Substitutions in a nanobody against a bacterial acyl carrier protein

The target, acyl carrier protein: MTVLNETTIRSALRAFIMESFLFGNTEQAFDDSDSFMENGIVDSTGILELISFIEEQYNIQIDDEELIPENLDSINNLVSFIARKTAKMG

The starting nanobody, numbered sequentially along the chain: QVQLVESGGGLVQPGGSLRLSCAASGITFSKYTMGWYRQAPGKQRELVARSPRRLGPIYADSVKGRFTISRDNDKSTVYLQMNSLKPEDTAVYYCNIMEYNPTPFSIPESWGQGTQVTVSS

Predicted structure:
Amino acid sequence: MTVLNETTIRSALRAFIMESFLFGNTEQAFDDSDSFMENGIVDSTGILELISFIEEQYNIQIDDEELIPENLDSINNLVSFIARKTAKMG
Amino acid sequence: QVQLVESGGGLVQPGGSLRLSCAASGITFSKYTMGWYRQAPGKQRELVARSPRRLGPIYADSVKGRFTISRDNDKSTVYLQMNSLKPEDTAVYYCNIMEYNPTPFSIPESWGQGTQVTVSS
């Protein structure tokens, strides 16, 4: 499997977050470094949807021990995490 | 222990206005995200508005421009001003808070008991 570039991953994640968590509110100043949990843009159901989206989109499995803020709590964290998971498959 | 009490619901004509209030106790109000959800009969509970801790308000498309969420940290109260009400807005409205829990990666939520809003001709 070819490793996806960071720009493509980032764009897909921004689109998902915008539509699913921000409801298309383009006025929101949400940076790629902003915490999902501390900013309260996602609820408990939304976290599960995010995990499912990532697993399906990038054909990876997220183990229970990987469910930590350092991997999942911002667009930047997600991009880095996905890059690491997909690079090991290559 | 967190307690949430909603008020302000009632019967209103289409085009009318209501203001919902949700008083919170047992928390340091400024550190939580507050929100309003609603559930119509036979439907899933859906987000209406969210007041994030650090960001501006977030609204569902169906209410954007008509509803305004605000908070008063001194009174530990979140409000939902509902203008230009439509029959489709008829539902039980719930206040909630979201706690940040870093390990495990989770968002525990607390809910009020709800207040009925009925918009009828």
């Amino acid at each position: 499997m070819t490793v996806l570039n960071e720009t493509t991953i980032r764009s897909a994640l921004r689109a998902f977050i915008m539509e699913s968590f921000l409801f298309g509110n383009t006025e929101q100043a949400f940076d790629d470094s902003d915490s999902f949990m501390e900013n309260g843009i996602v609820d408990s159901t939304g976290i599960l949807e995010l995990i499912s989206f990532i697993e399906e989109q990038y054909n990876i499995q997220i183990d229970d021990e990987e469910l930590i803020p350092e991997n999942l709590d911002s667009i930047n964290n997600l991009v880095s995490f996905i890059a690491r998971k997909t690079a090991k498959m290559g | 222990q967190v307690q949430l009490v909603e008020s302000g619901g009632g019967l209103v004509q289409p085009g009318g206005s209501l203001r919902l209030s949700c008083a919170a106790s047992g928390i340091t109000f400024s550190k939580y995200t507050m929100g309003w959800y609603r559930q119509a009969p036979g439907k899933q509970r859906e987000l209406v508005a969210r007041s994030p801790r650090r960001l501006g308000p977030i609204y569902a498309d169906s209410v954007k421009g008509r509803f305004t969420i605000s908070r008063d940290n001194d009174k530990s109260t979140v409000y939902l001003q509902m203008n230009s009400l439509k029959p489709e807005d008829t539902a039980v409205y719930y206040c909630n808070i979201m706690e940040y829990n870093p390990t495990p990666f989770s968002i525990p939520e607390s809910w009020g008991q709800g207040t009925q809003v009925t918009v009828s001709s």

All structures were computed rather than measured, as was every verdict on whether binding rose, fell or held.

Mutant 1. It would seem that P52N and G56Q in CDR2, together with N101L in CDR3, left predicted affinity lower than at the start. Neither the starting nanobody nor this mutant had a reliable pose on the target, so no contacts could explain the drop. The starting design remained the current lead.

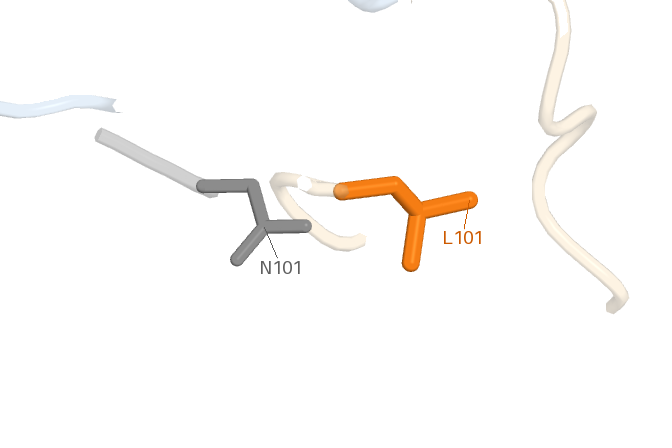
N101L, with the old binder laid onto the new pose, the old side chain gray and the new one orange; target residues, blue in these close-ups, are too distant to be drawn. These views use one predicted model apiece and draw its polar contacts as dashes; the text goes by what most predictions agree on, which may be fewer bonds.

Mutant 2. With T33V in CDR1 and S106D in CDR3, the modelled complex bound less tightly than that of the current lead. One substitution replaced a hydroxyl with a methyl and the other added a negative charge. The placement remained uncertain, so neither could be singled out, and both were dropped.

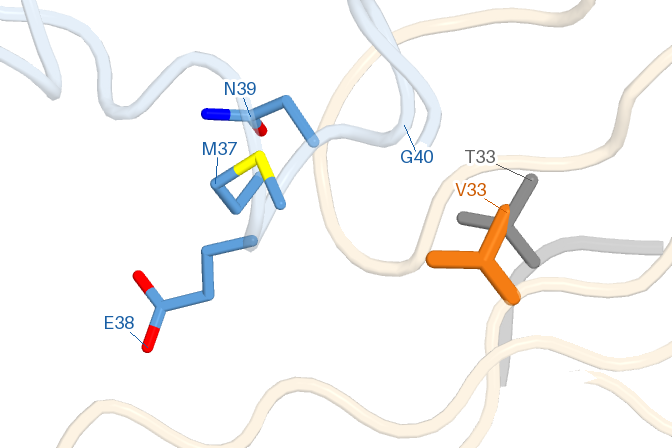
T33V, with the target's Met37, Glu38, Asn39 and Gly40.

Mutant 3. Against the current lead, M98L in CDR3 was predicted to make a better binder. A credible pose now emerged, with the binder's Leu98 resting against Asp43 in a target loop. Leucine is branched and less flexible than methionine, and may have helped settle CDR3 against that loop. This mutant became the current lead.

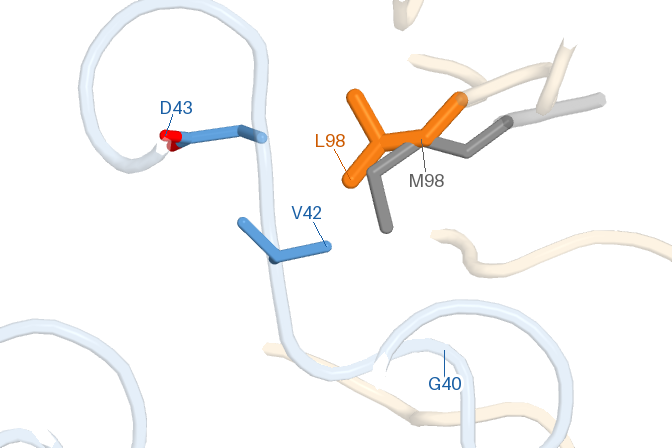
M98L, with the target's Gly40, Val42 and Asp43.

Mutant 4. R54K in CDR2 was an affinity-neutral change in the prediction. Like the arginine, Lys54 lay against the target's Glu38 and Asn39 and formed a salt bridge with Glu38, so either positive side chain appeared to serve. Elsewhere, the binder's Ile107 gained packing on the target's Met37, while its Tyr100 lost packing on Gly40 and hydrogen bonds to the Gly40 and Val42 backbone. The substitution was not kept.

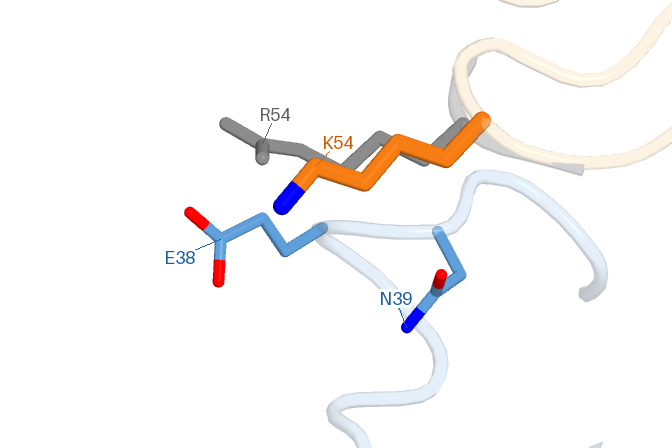
R54K, with the target's Glu38 and Asn39.

Mutant 5. After S106W in CDR3, computed affinity stood below that of the current lead. Ser106 had made no consistent contact with the target, and with tryptophan there the nanobody could no longer be placed reliably. The contacts offered no explanation, and serine stayed.

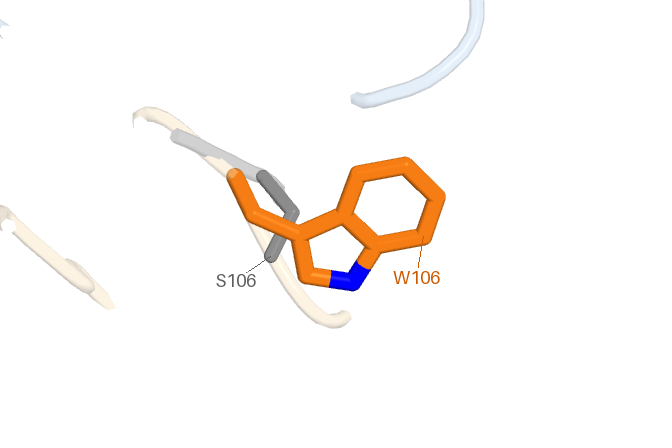
S106W, with no target residue near enough to be drawn.

Mutant 6. It would seem that T33A in CDR1 and P104V in CDR3 left predicted affinity higher. Ala33 gave up the threonine's hydrogen bond to the backbone of the target's Gly40 but still packed there. Pro104 had grazed the target's Leu67, whereas Val104 brushed Met37 and Pro69.

Elsewhere, the binder's Phe105 gained packing on the target's Leu50, its Tyr100 packed on Glu38, and its framework Lys64 hydrogen-bonded to the Phe23 backbone. The binder's Arg54 lost its salt bridge and its packing on Glu38 and Asn39. A smaller side chain at 33 or a freer backbone at 104 may have let the loops reseat, but the effects could not be separated. Both substitutions entered the current lead.

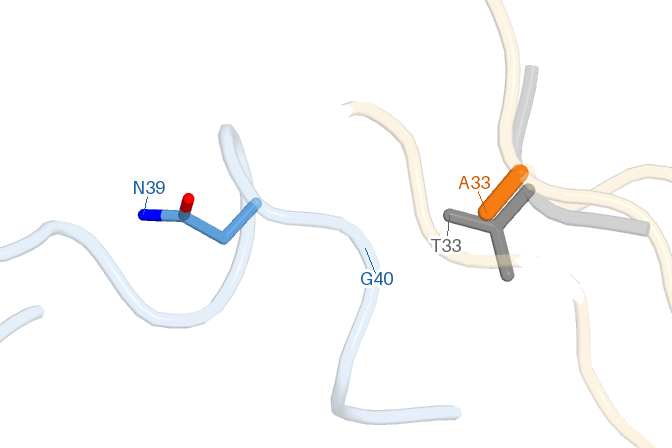
T33A, with the target's Asn39 and Gly40.

Mutant 7. With G56L in CDR2 and F105Q in CDR3, the modelled complex bound far less tightly than that of the current lead, and lost its defined pose. The binder's Phe105 had nestled among the target's Met37, Ile47, Leu50, Ile68, Pro69, Leu72 and Asp73, a mostly hydrophobic pocket that would poorly suit a polar glutamine. The backbone of the binder's Gly56 had hydrogen-bonded to the target's Gln28, an arrangement leucine might have disturbed. Either could have been responsible, and neither was kept.

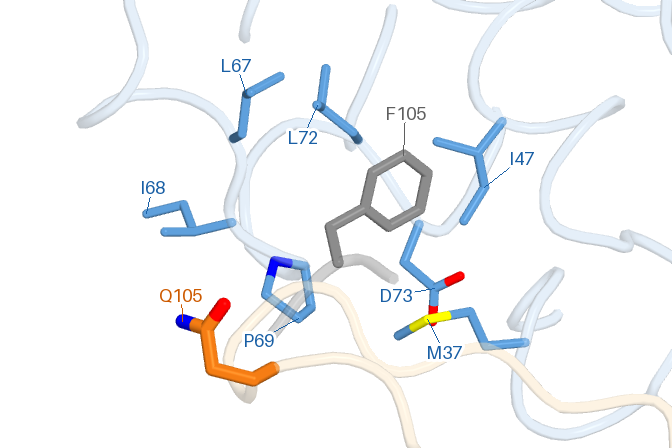
F105Q, with the mutant laid onto the earlier design's pose, beside the target's Met37, Ile47, Leu67, Ile68, Pro69, Leu72 and Asp73.

Mutant 8. Against the current lead, R54K, tried on this newer background, was predicted to leave binding essentially unchanged. Arg54 had hydrogen-bonded to the target's Asn39, which Lys54 only skimmed. That bond evidently counted for little, and the lead retained arginine.

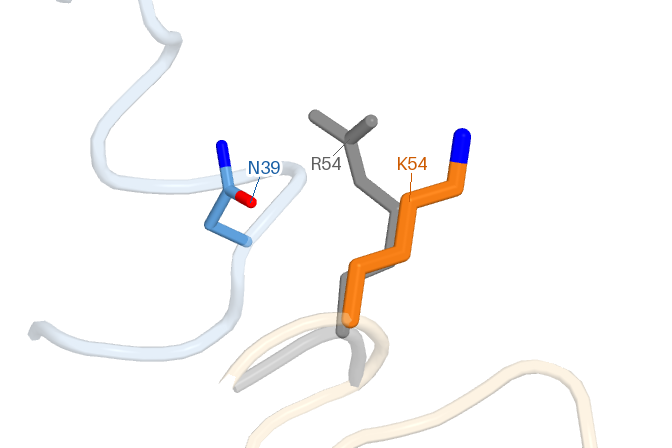
R54K, with the target's Asn39.

Mutant 9. L98V in CDR3 was a strongly affinity-reducing change in the prediction. Leu98 had packed on the target's Asp43, and with valine no dependable pose remained. Valine is shorter and branches nearer the backbone. Since methionine had also fared worse than leucine, this position probably needed a particular shape as well as hydrophobicity. Leucine stayed.

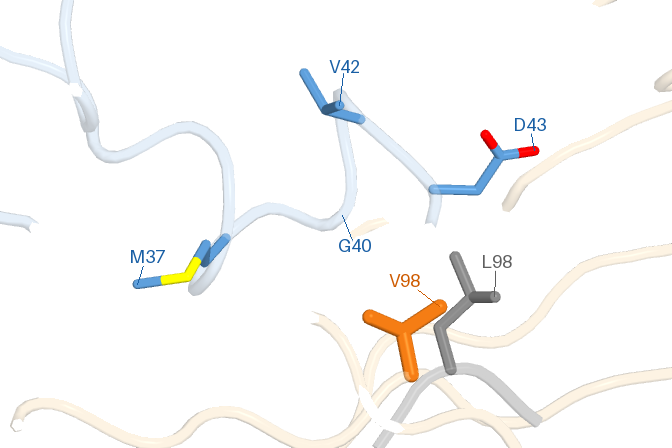
L98V, with the target's Met37, Gly40, Val42 and Asp43.

Mutant 10. After F105Y and S106P in CDR3, computed affinity stood far below that of the current lead, and the pose became uncertain. Tyrosine would have carried a hydroxyl into the hydrophobic pocket occupied by the binder's Phe105. Ser106 had only lightly touched the target's Met37 and Ile47, but proline could have constrained the backbone right beside that pocket. The pair was discarded without either being tested alone.

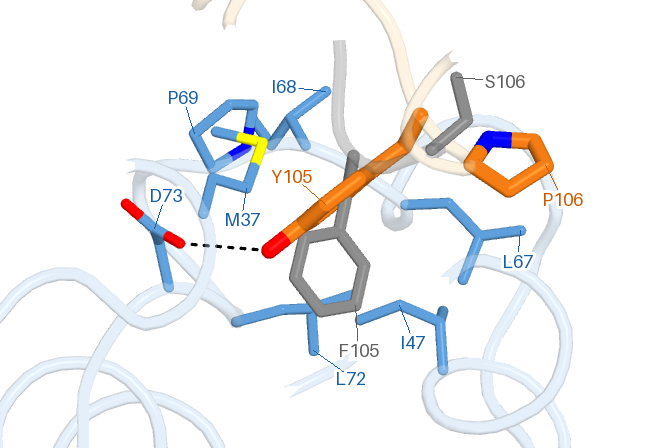
F105Y and S106P, with the target's Met37, Ile47, Leu67, Ile68, Pro69, Leu72 and Asp73.

Mutant 11. It would seem that R54E and G56E in CDR2, with V104D in CDR3, left predicted affinity much lower. The current lead's hydrogen bonds from Arg54 to the target's Asn39 and from Gly56 to its Gln28 could no longer be traced, nor could Val104's light contacts, as no reliable pose survived. All three substitutions added negative charge against an acidic target, so repulsion, for instance from its Glu38, was a plausible cause. None was carried forward.

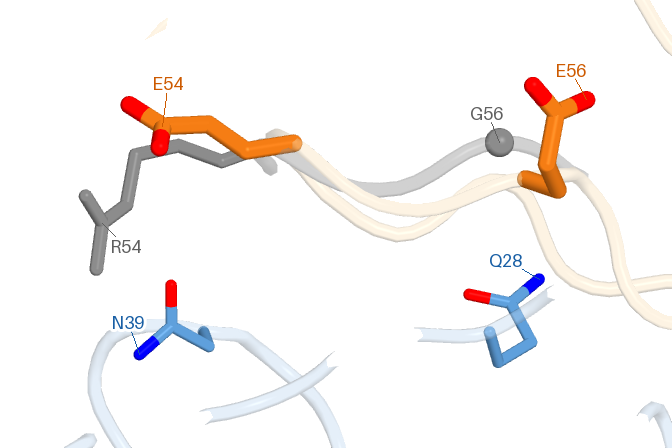
G56E and R54E, with the target's Gln28 and Asn39.

Mutant 12. With F29I in CDR1, R54K in CDR2 and S106W in CDR3, the modelled complex bound more tightly than that of the current lead. Position 29 made no lasting target contact with either residue. Lys54 exchanged the arginine's hydrogen bond to the target's Asn39 for packing on Glu38 and Asn39 and a salt bridge with Glu38. Where serine had made glancing contact, Trp106 spread over the target's helical Ser44, Ile47 and Leu48, a largely nonpolar surface suited to a broad ring.

The backbones of the binder's Pro57 and Tyr59 gained hydrogen bonds to the target's Gln28 and Asn25 respectively, while its Lys64 lost the bond to Phe23 and its Ile107 left Val42. S106W alone had lowered predicted affinity in mutant 5, so its value probably depended on the surrounding substitutions. All three joined the current lead.

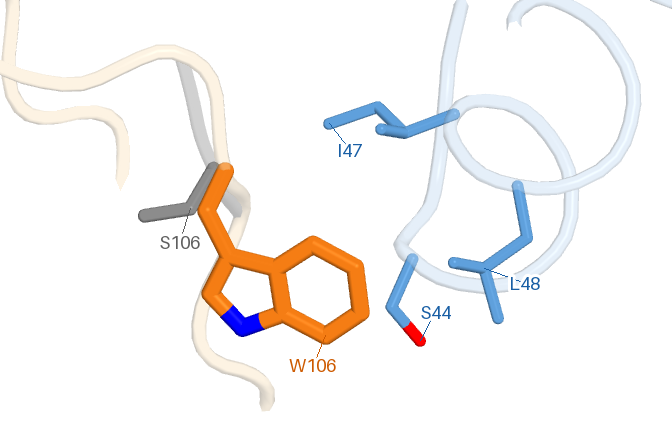
S106W, with the target's Ser44, Ile47 and Leu48.

Mutant 13. Against the current lead, E99R and P108S in CDR3 were predicted to make a better binder. Neither position held a stable target contact before or after. However, the binder's Phe105 gained packing on the target's Phe36 and a backbone-to-backbone hydrogen bond with Leu67, and its Ile107 returned to Val42. The binder's Lys54 lost its packing on Glu38 and Asn39. The benefit was presumably indirect, through a better-seated loop or a charge more compatible with the acidic target. This mutant became the current lead.

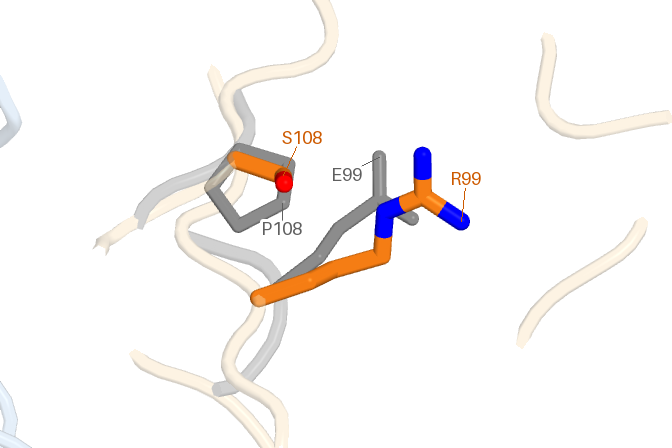
E99R and P108S, with no target residue near enough to be drawn.

Mutant 14. P52E in CDR2 with I107D in CDR3 was a strongly affinity-reducing combination in the prediction, and left no convincing pose. Pro52 had just reached the target's Asn39 and Gly40, while Ile107 had packed on its Met37, Val42, Asp43 and Ile47. Aspartate would have put a charge on that mostly nonpolar patch, beside the like-charged Asp43, although Glu52 may have contributed too. Both were dropped.

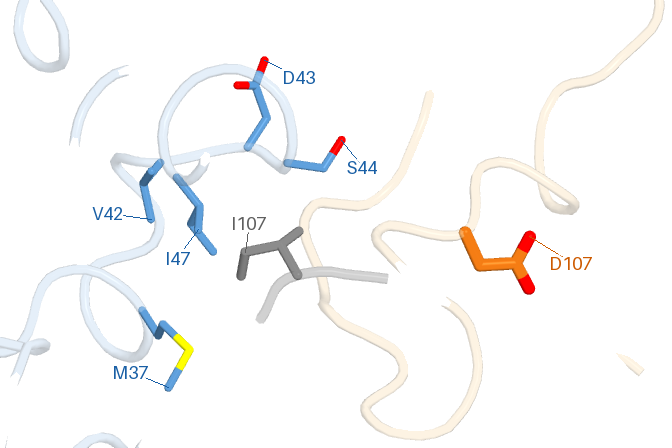
I107D, with the mutant laid onto the earlier design's pose, beside the target's Met37, Val42, Asp43, Ser44 and Ile47.

Mutant 15. After V104E and W106P in CDR3, computed affinity stood far below that of the current lead. Glu104 still grazed the target's Met37 but no longer Leu67 or Pro69. Pro106 kept the packing on the target's Ile47 and lost Ser44 and Leu48. Between them, the binder's Phe105 lost Phe36, Leu50 and its backbone bond with Leu67. New packing of the binder's Leu55 on the target's Phe30 apparently could not offset this loosening of CDR3, and the pair was set aside.

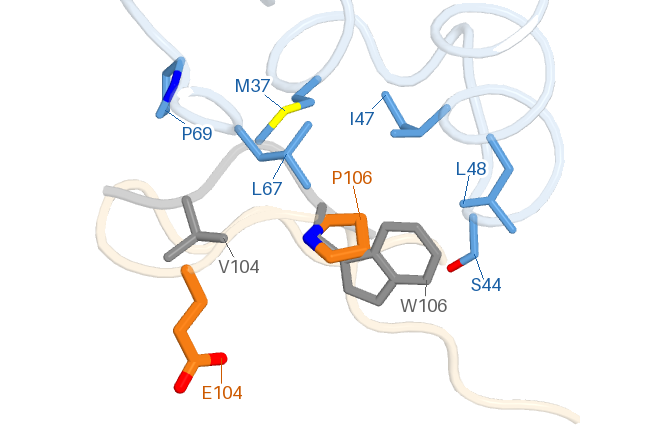
W106P and V104E, with the target's Met37, Ser44, Ile47, Leu48, Leu67 and Pro69.

Mutant 16. It would seem that I58V in CDR2 and L98V in CDR3 left predicted affinity much lower, with no trustworthy pose. Both shortened side chains that had packed on the target, Ile58 on Leu22 and Phe23, and Leu98 on Asp43. L98V alone had caused a similarly large drop in mutant 9, so the cost of I58V remained unknown. Neither was kept.

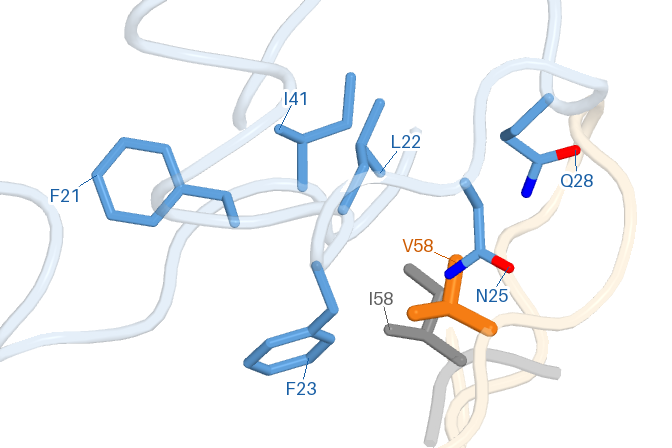
I58V, with the target's Phe21, Leu22, Phe23, Asn25, Gln28 and Ile41.

The best design overall was mutant 13, carrying F29I, T33A, R54K, M98L, E99R, P104V, S106W and P108S. It had a well-defined modelled interface and was predicted to bind far better than the starting nanobody.

Its sequence: QVQLVESGGGLVQPGGSLRLSCAASGITISKYAMGWYRQAPGKQRELVARSPRKLGPIYADSVKGRFTISRDNDKSTVYLQMNSLKPEDTAVYYCNILRYNPTVFWISESWGQGTQVTVSS

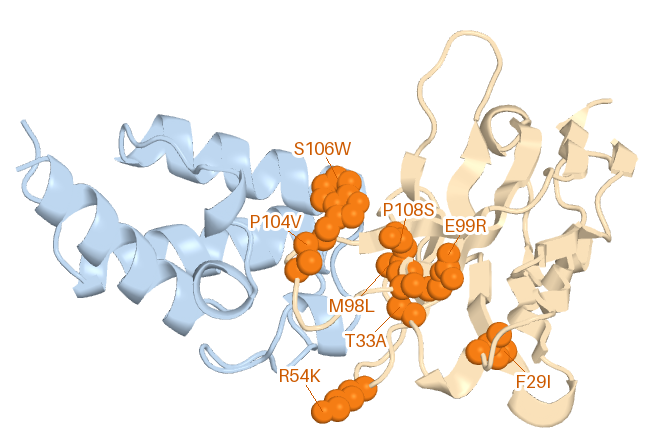
The whole final complex, with the target pale blue, the binder pale orange and the side chains that differ from the start as orange spheres.

For this target, the predictions favored a hydrophobic CDR3. The binder's Phe105 filled the pocket around the target's Met37, Ile47, Leu50 and Leu72, flanked by Trp106 on the adjacent helix and Ile107 on Met37, Val42 and Ile47. Leucine at 98, against the target's Asp43, was the best-isolated preference. The binder's Ile58 and framework Leu47 covered a second nonpolar patch at the target's Phe23, and a small Ala33 sat against Gly40.

Around this core, the favored design met acidic residues with positive ones: the binder's Arg50 paired with the target's Asp43, and its Arg53 and Lys54 with Glu38, though arginine did about as well at 54. The predictions argued against valine at 98 and, on evidence from combined substitutions only, against polar groups at 105, proline at 106, larger residues in place of Gly56, and new acidic side chains along the binding face.